Side-chain recognition of a cupredoxin domain by a nanobody

The target, a cupredoxin domain-containing protein from Oceanisphaera: MNRRWIKILALLMTLVPVMGQAAPVRARLDDNGLQRVKIVAGSYFFQPDHIIVKVGVPVVLEVDTEAGIIPHSLVIWSPRMGIDVNERLATTSIIRFTPRATGQVPFYCEEKLIFFRSHQDRGMTGVLQVVE

The starting nanobody: QVQLQESGGGLVQAGGSLRLSCAAAGRTDGILLMGWFRQAPGKEREFVGTMIRSSGRTYYADSVKGRFIISRDNAKNTVYLQMNSLKPEDTAVYYCAADVFNFATLEPEAYWGQGTQVTVSS

Predicted starting complex, target first:
């Protein structure tokens, strides 16, 4: 392959991942003191896939699942951070937890893990970032 | 950034038992599942079984169901494969594998151990 081809492909790949990796979304603090984020669950994605929340404040995730892709799951698991979410998603799912330590934890669809998906399927993952 | 180390392989007579261990080291907070594959001489690598880290749910290949049991020790980031009622057909190199979230790329990646030999004599 020509070196110009490799550089053009690398540029296109960086543009595509940047476009596919939306900017981090900070949870909105509501009037009741809850941190709220809306998430859309599609066939191969969560949007947003990078969520920022504050430690010690209750989080409410409102997850809307696209039609025709049920069942899916949302798993967020960190014993250290006090997070144990394992929910089968409905058309709309309301998920509550309170993170107890700062850090990062992946969230994912259990059915889309590498060993369970076809070669053409993409992972269905994101990251929850817990900050002060 | 995860290292997987298998141990516990060896020679055993048919009908016997053997227990494999796989210890994970490094950035283990991204591990989503761990499991086992095997490769017999002249054959392609095949799935043996896996355990989801969060739920502890297990899945097994039909050829090993009822004979192999996956368990874990979360404090040691270690999964085990208890192999009972071993047959000569179970002779293979056994590989630990993990599906690990990469926090820099936000994508899952597969990691593999170097393998441990299991030989079942008739």
């Amino acid at each position: 392959m020509n070196r110009r081809w490799i550089k053009i492909l690398a540029l296109l790949m960086t543009l595509v991942p940047v476009m596919g990796q939306a900017a981090p979304v900070r949870a909105r603090l509501d009037d009741n003191g809850l941190q709220r984020v809306k998430i859309v669950a599609g066939s191969y994605f969560f949007q947003p896939d990078h969520i920022i929340v504050k430690v010690g404040v209750p989080v409410v995730l409102e997850v809307d699942t696209e039609a025709g892709i049920i069942p899916h799951s949302l798993v967020i698991w960190s014993p250290r951070m006090g997070i144990d979410v394992n929910e089968r998603l409905a058309t709309t799912s309301i998920i509550r937890f309170t993170p107890r330590a700062t850090g990062q934890v992946p969230f994912y669809c259990e059915e889309k893990l590498i060993f369970f998906r076809s070669h053409q399927d993409r992972g269905m993952t994101g990251v929850l970032q817990v900050v002060e | 950034q995860v290292q997987l180390q298998e141990s516990g392989g060896g020679l055993v007579q048919a009908g016997g038992s053997l227990r494999l261990s796989c210890a994970a080291a490094g950035r283990t907070d991204g591990i989503l599942l761990m499991g086992w594959f095997r490769q017999a001489p002249g054959k392609e690598r095949e799935f043996v079984g896996t355990m989801i880290r969060s739920s502890g749910r297990t899945y097994y290949a039909d050829s090993v169901k009822g004979r192999f049991i996956i368990s874990r020790d979360n404090a040691k980031n270690t999964v085990y494969l208890q192999m009972n009622s071993l047959k000569p057909e179970d002779t293979a190199v056994y590989y630990c594998a993990a599906d690990v979230f990469n926090f820099a790329t936000l994508e899952p990646e597969a990691y593999w151990g170097q393998g441990t030999q299991v030989t079942v004599s008739s």

The site comprised target strands bearing Trp77, Gln104 to Tyr108 and Thr125 to Val127, together with a helical turn and loop from Glu110 to Phe116. Residues are numbered sequentially along each chain, without an antibody numbering scheme. All structures were computed, and each effect was inferred by comparing predicted interfaces, with nothing measured. Each variant was built on the best design so far, the incumbent, and compared with it. Swapped residues belong to the nanobody, and the partners they touch belong to the target.

1. L32T replaced a CDR1 leucine lying against Pro106, Tyr108 and Leu113, while D99V replaced a CDR3 aspartate that touched Ile114 and hydrogen-bonded to its backbone. The pair was expected to reduce affinity greatly. No reliable binding arrangement emerged. Threonine offers less nonpolar surface and valine has no hydrogen-bonding side chain, so either could have been responsible.

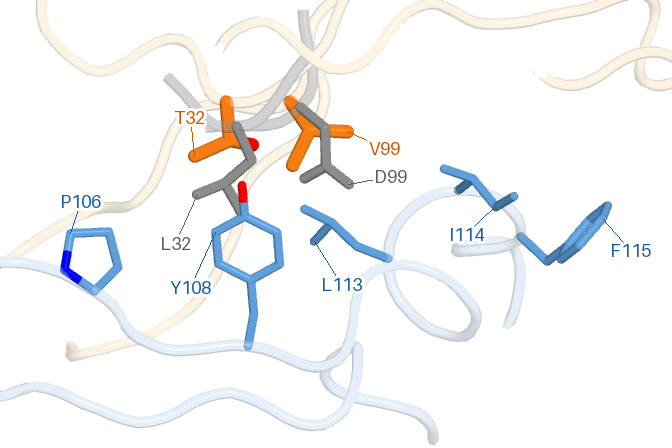
L32T and D99V near Pro106, Tyr108, Leu113 and Ile114, with old side chains gray, new ones orange and target residues blue. Throughout, dashed lines are the polar contacts of just the one model drawn; the text follows the consensus of the predictions, so the two can differ.

2. S54N altered a CDR2 serine that rested on Trp77 and hydrogen-bonded to Tyr108. It came with T105D, at a CDR3 position without a steady partner. This variant was expected to reduce affinity. Asn54 touched Val75 and Trp77 but lacked the Tyr108 bond, perhaps because its longer side chain fitted poorly. Asp105 remained unengaged.

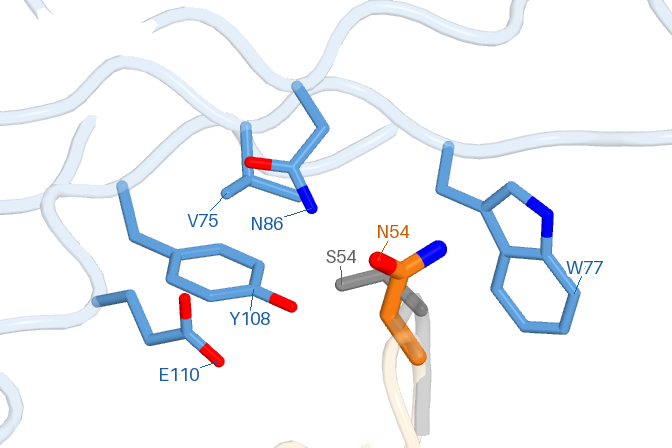
S54N beside Val75, Trp77 and Tyr108.

3. F101A and F103I removed aromatic rings from CDR3. Phe101 had covered Pro106 and Thr125 to Val127, and Phe103 had covered Gln104 to Pro106 and Val127. A large loss of affinity was expected, and the nanobody could not be placed with confidence. The rings probably worked together to bury this stretch of the target's strands.

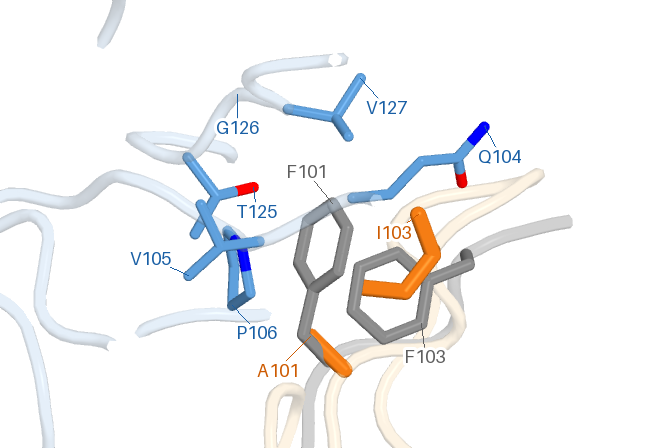
F101A and F103I over Gln104, Pro106, Thr125 and Val127.

4. R27S shortened a CDR1 arginine that grazed Gln104, and F103L replaced the ring over Gln104 to Pro106 and Val127. Together they were expected to reduce affinity. Ser27 had no steady partner. Leu103 kept the ring's partners, but the nanobody shifted, gaining contact with Arg122 while its Phe101 left Gly126 and Val127. Leucine may have supported the loop less well despite being hydrophobic.

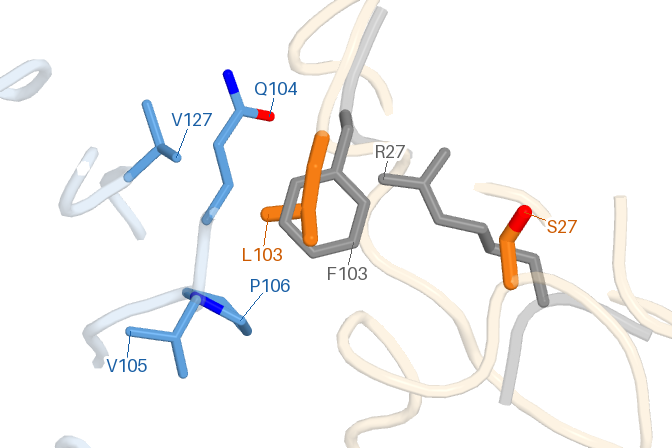
R27S and F103L with Gln104, Val105, Pro106 and Val127.

5. E107W and A110S changed CDR3 residues that only brushed Thr125 and Ile114, respectively. The expected result was reduced affinity. Trp107 reached Met19 and Arg122, and Ser110 skimmed Arg117. These contacts did not explain the decline, although replacing an acid near Arg122 may have carried an electrostatic cost.

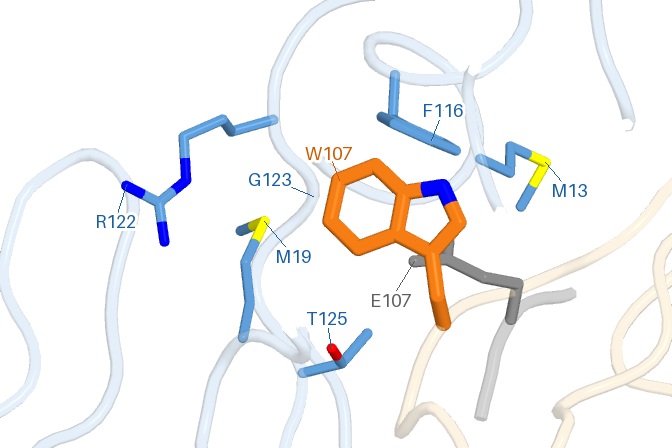
E107W near Met19, Arg122 and Thr125.

6. In CDR2, I52V trimmed a side chain touching Glu110 and Phe116, and R53Q replaced an arginine lying against Trp77. Affinity was expected to fall. Val52 retained only Glu110, and Gln53 scarcely met Trp77. Arginine's flat, cationic end suits an indole ring, so the loss of that pairing was a plausible contributor.

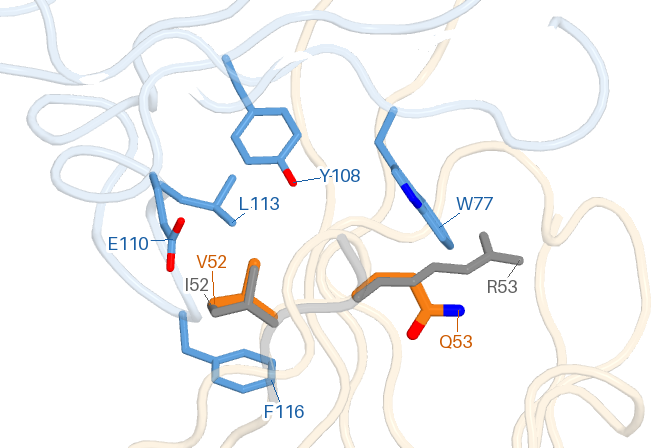
I52V and R53Q facing Trp77, Glu110 and Phe116.

7. R53D changed the same partner of Trp77, while R57N removed a CDR2 arginine that formed a salt bridge with Glu110. The swaps were expected to reduce affinity. Asp53 made only glancing contact with Trp77, and Asn57 offered Glu110 a neutral hydrogen bond. A less positive CDR2 probably complemented this aromatic and acidic surface less well.

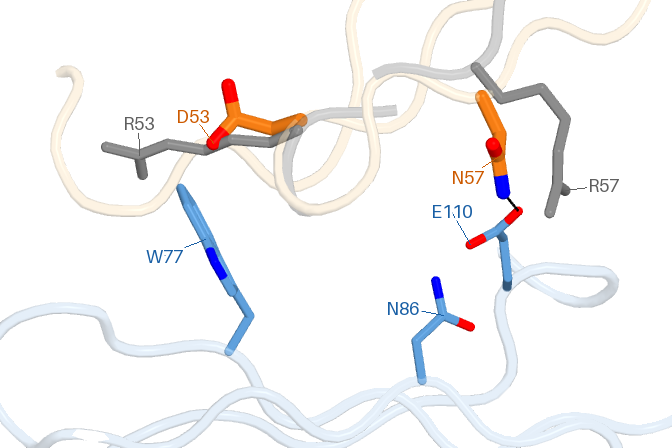
R53D and R57N near Trp77 and Glu110.

8. D99K reversed the charge of the residue bonded to the Ile114 backbone, and E109D shortened a CDR3 glutamate that grazed Ile114. This variant was expected to enhance affinity and became the incumbent. Lys99 lay against Leu113 and Phe116 and hydrogen-bonded to the backbone of Leu113 and Phe115, while Asp109 had no steady partner. The nanobody's Leu33 and Thr50 also gained contact with Ile114. Lysine's reach and its ability to donate bonds to carbonyls may have suited this loop, though neither swap was tried alone.

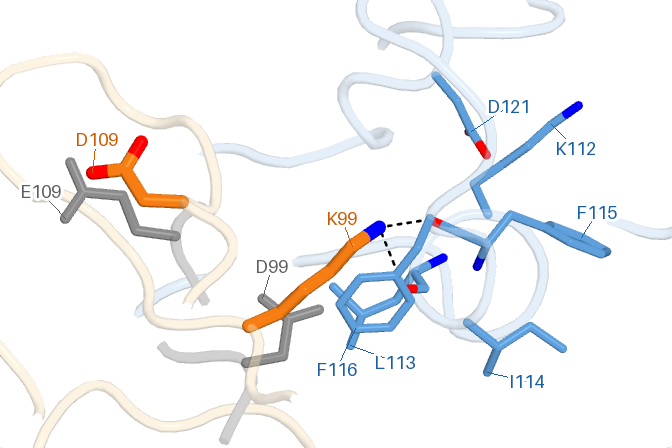
D99K and E109D beside Leu113, Ile114, Phe115 and Phe116.

9. K99Y replaced that lysine at the Leu113 to Phe116 segment, and E107I replaced a glutamate now resting on Arg122. The combination was expected to reduce affinity sharply. Tyr99 still touched Leu113 and Phe116, but its hydrogen bonds went to the backbone of Asp121 to Gly123. Ile107 stayed on Arg122. The nanobody lost contacts through Leu106, Pro108 and Trp112, suggesting that the bulky ring or the missing charges had unsettled CDR3.

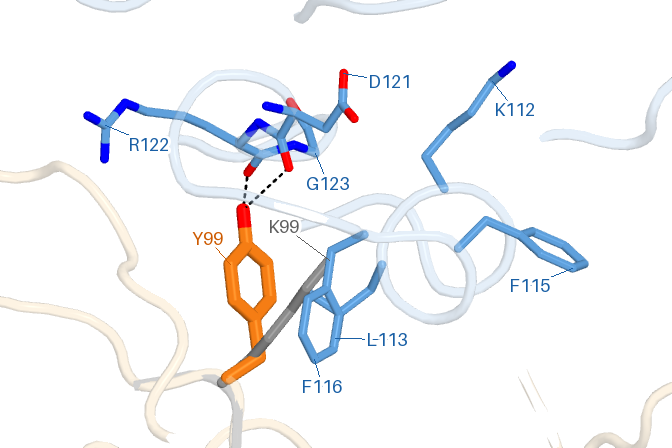
K99Y among Leu113, Phe116, Asp121, Arg122 and Gly123.

10. L33F enlarged a CDR1 leucine touching Leu113, Ile114 and Phe116, while S54G removed the side chain that met Trp77 and bonded to Tyr108. Reduced affinity was expected. Phe33 kept the same partners, and Gly54 bonded to Tyr108 through its backbone but left Trp77. The nanobody's Lys99 also lost hold of Leu113, possibly through crowding by the new ring.

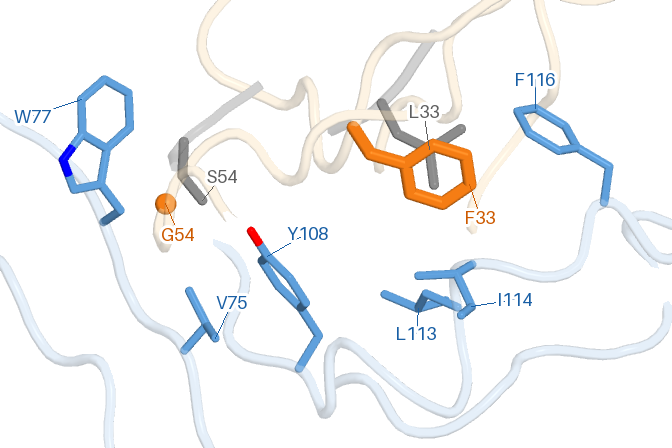
L33F and S54G with Trp77, Tyr108, Leu113, Ile114 and Phe116.

11. L32V shortened the leucine against Pro106, Tyr108 and Leu113, and F101T removed the ring spanning Pro106 and Thr125 to Val127. The variant was expected to reduce affinity severely, and no dependable complex was obtained. Both earlier variants that shrank one of these residues had fared similarly, which suggested that they formed a hydrophobic anchor around Pro106.

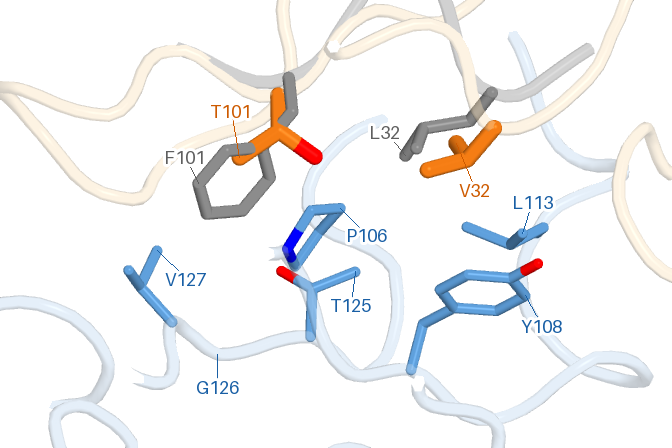
L32V and F101T around Pro106, Tyr108, Leu113 and Val127.

12. I52L rearranged the branching of a side chain that now touched only Glu110, and A97Y enlarged a CDR3 alanine against Phe116. Affinity was expected to remain about the same, so the incumbent stayed. Leu52 added Ile114 and Tyr97 kept Phe116, but the nanobody's Leu33 left Phe116, and its Arg57 and Tyr59 fitted less snugly against Glu110. Gains and losses may have cancelled.

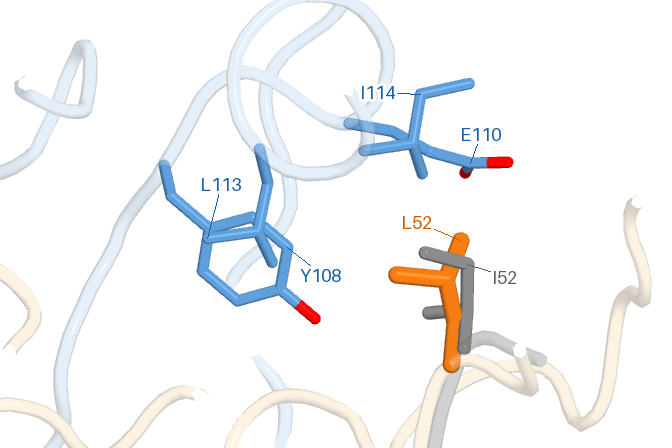
I52L near Glu110 and Ile114.

13. I52L, again beside Glu110, was paired with F103D, which replaced the ring over Gln104, Pro106 and Val127. These swaps were expected to reduce affinity. Leu52 kept Glu110, whereas Asp103 only skimmed Gln104, and the nanobody's Leu32 and Phe101 also lost contacts. Since I52L had been tolerated in the preceding variant, a short acid on a largely nonpolar patch was the likelier cause.

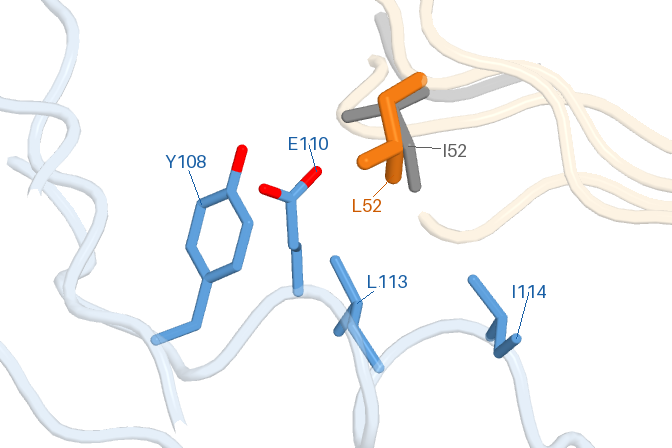
I52L with Tyr108, Glu110 and Leu113.

14. L33F, at the leucine touching Leu113, Ile114 and Phe116, was combined with S55T, at a CDR2 serine now grazing Asn86 and Glu110. A steep drop in affinity was expected. Phe33 retained its partners and Thr55 hydrogen-bonded to Glu110. In CDR3, however, Phe101 left Gly126, and Leu106 lost both Asp49 and its backbone bond to Thr125. Added bulk may have levered the nanobody away from those strands.

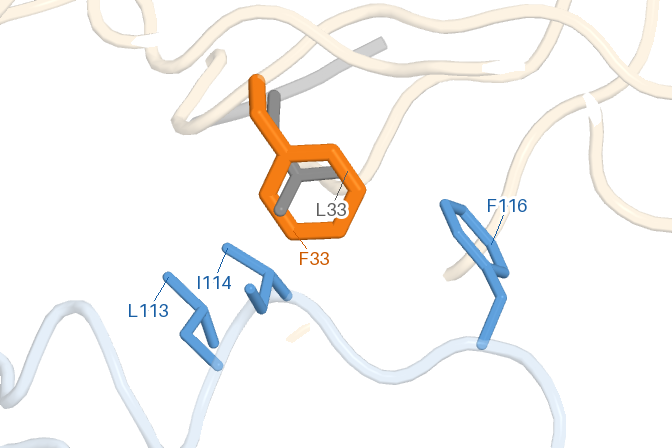
L33F against Leu113, Ile114 and Phe116.

15. F103N replaced the ring over Gln104, Pro106 and Val127. L106K changed a CDR3 leucine that touched Asp49 and Val127 and bonded through its backbone to Thr125. The pair was expected to reduce affinity. Lys106 preserved those interactions and added His50, but Asn103 made only faint contact with Gln104 and Val127. The lost nonpolar cover seemed the more probable cause.

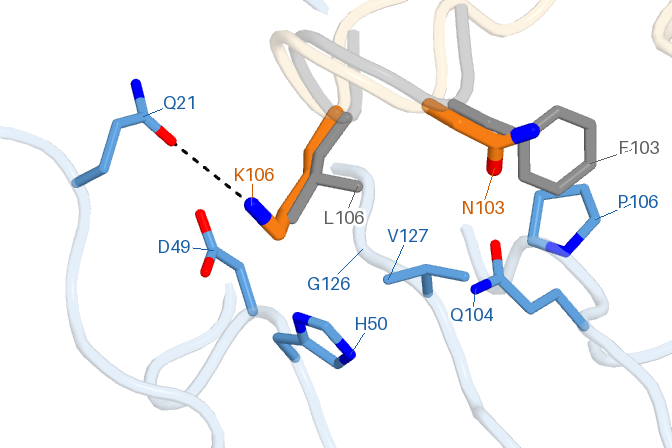
F103N and L106K near Asp49, His50, Gln104, Pro106 and Val127.

16. L33A cut back the leucine against Leu113, Ile114 and Phe116, while L106K again replaced the leucine beside Asp49 and Val127. Enhanced affinity was expected, and this variant became the incumbent. Lys106 formed a salt bridge with Asp49 while keeping Val127 and the backbone bond to Thr125. Ala33 only brushed the target, but the nanobody's framework Phe47 met Ile114 and Phe115, and its Thr50 bonded to the Ile114 backbone. The smaller residue may have let the target loop settle against the framework, even though Lys99 gave up its bonds to Leu113 and Phe115. The separate shares of the swaps remained unknown.

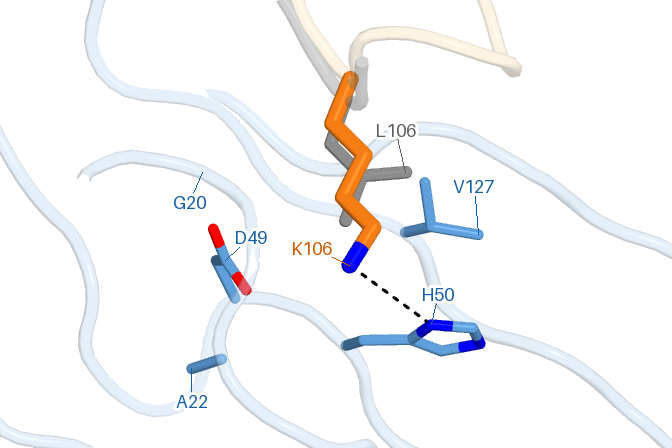
L106K beside Asp49, His50 and Val127.

17. A33P changed the alanine that brushed Leu113 and Phe116, and E107Q neutralized the glutamate against Arg122. This variant was expected to reduce affinity. Pro33 touched Phe116, and Gln107 kept Arg122 while adding hydrogen bonds to Thr125 and the Gly123 backbone. The nanobody's Phe47 left Ile114, however, and its Pro108 left Thr125. Proline's rigidity or the missing charge may have outweighed the new bonds.

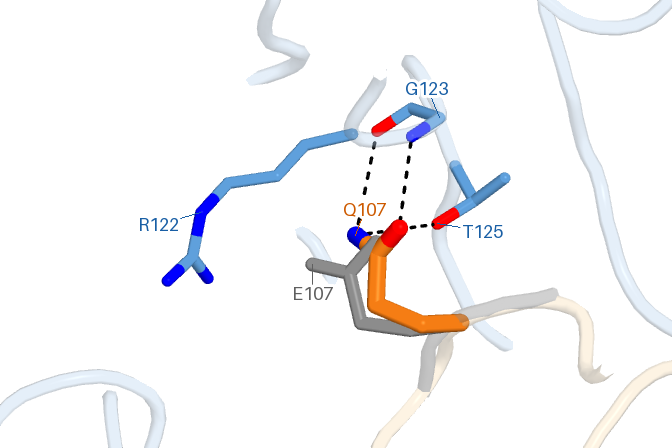
E107Q with Arg122, Gly123 and Thr125.

The best design was variant 16, which carried L33A, D99K, L106K and E109D. Its interface was predicted with confidence, and it was expected to enhance affinity greatly relative to the start.

Its sequence: QVQLQESGGGLVQAGGSLRLSCAAAGRTDGILAMGWFRQAPGKEREFVGTMIRSSGRTYYADSVKGRFIISRDNAKNTVYLQMNSLKPEDTAVYYCAAKVFNFATKEPDAYWGQGTQVTVSS

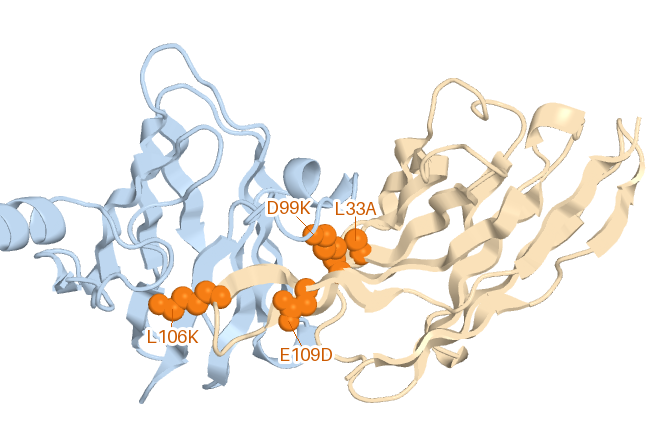
The final complex, with the target pale blue, the nanobody pale orange and the side chains that differ from the start as orange spheres.

Because swaps always came in pairs, the preferences at single positions remain inferences. The predictions favored large hydrophobic side chains at nanobody positions 32, 101 and 103, with leucine against the target's Tyr108 and Leu113 and phenylalanines over Pro106 and Val127. In CDR2 they favored arginine at 53 against Trp77, serine at 54 for Trp77 and Tyr108, and arginine at 57 opposite Glu110. The target's Ile114 to Phe116 segment was best accommodated with alanine at 33 and lysine at 99, where it lay against the nanobody's Phe37, Phe47 and Thr50. Lysine at 106 suited the target's Asp49 while still covering Val127.

The predictions disfavored smaller or polar residues at 32, 101 and 103, loss of the CDR2 arginines, and phenylalanine or proline at 33. Every variant that replaced the nanobody's Glu107, near the target's Arg122, also fared worse, even when it gained contacts locally.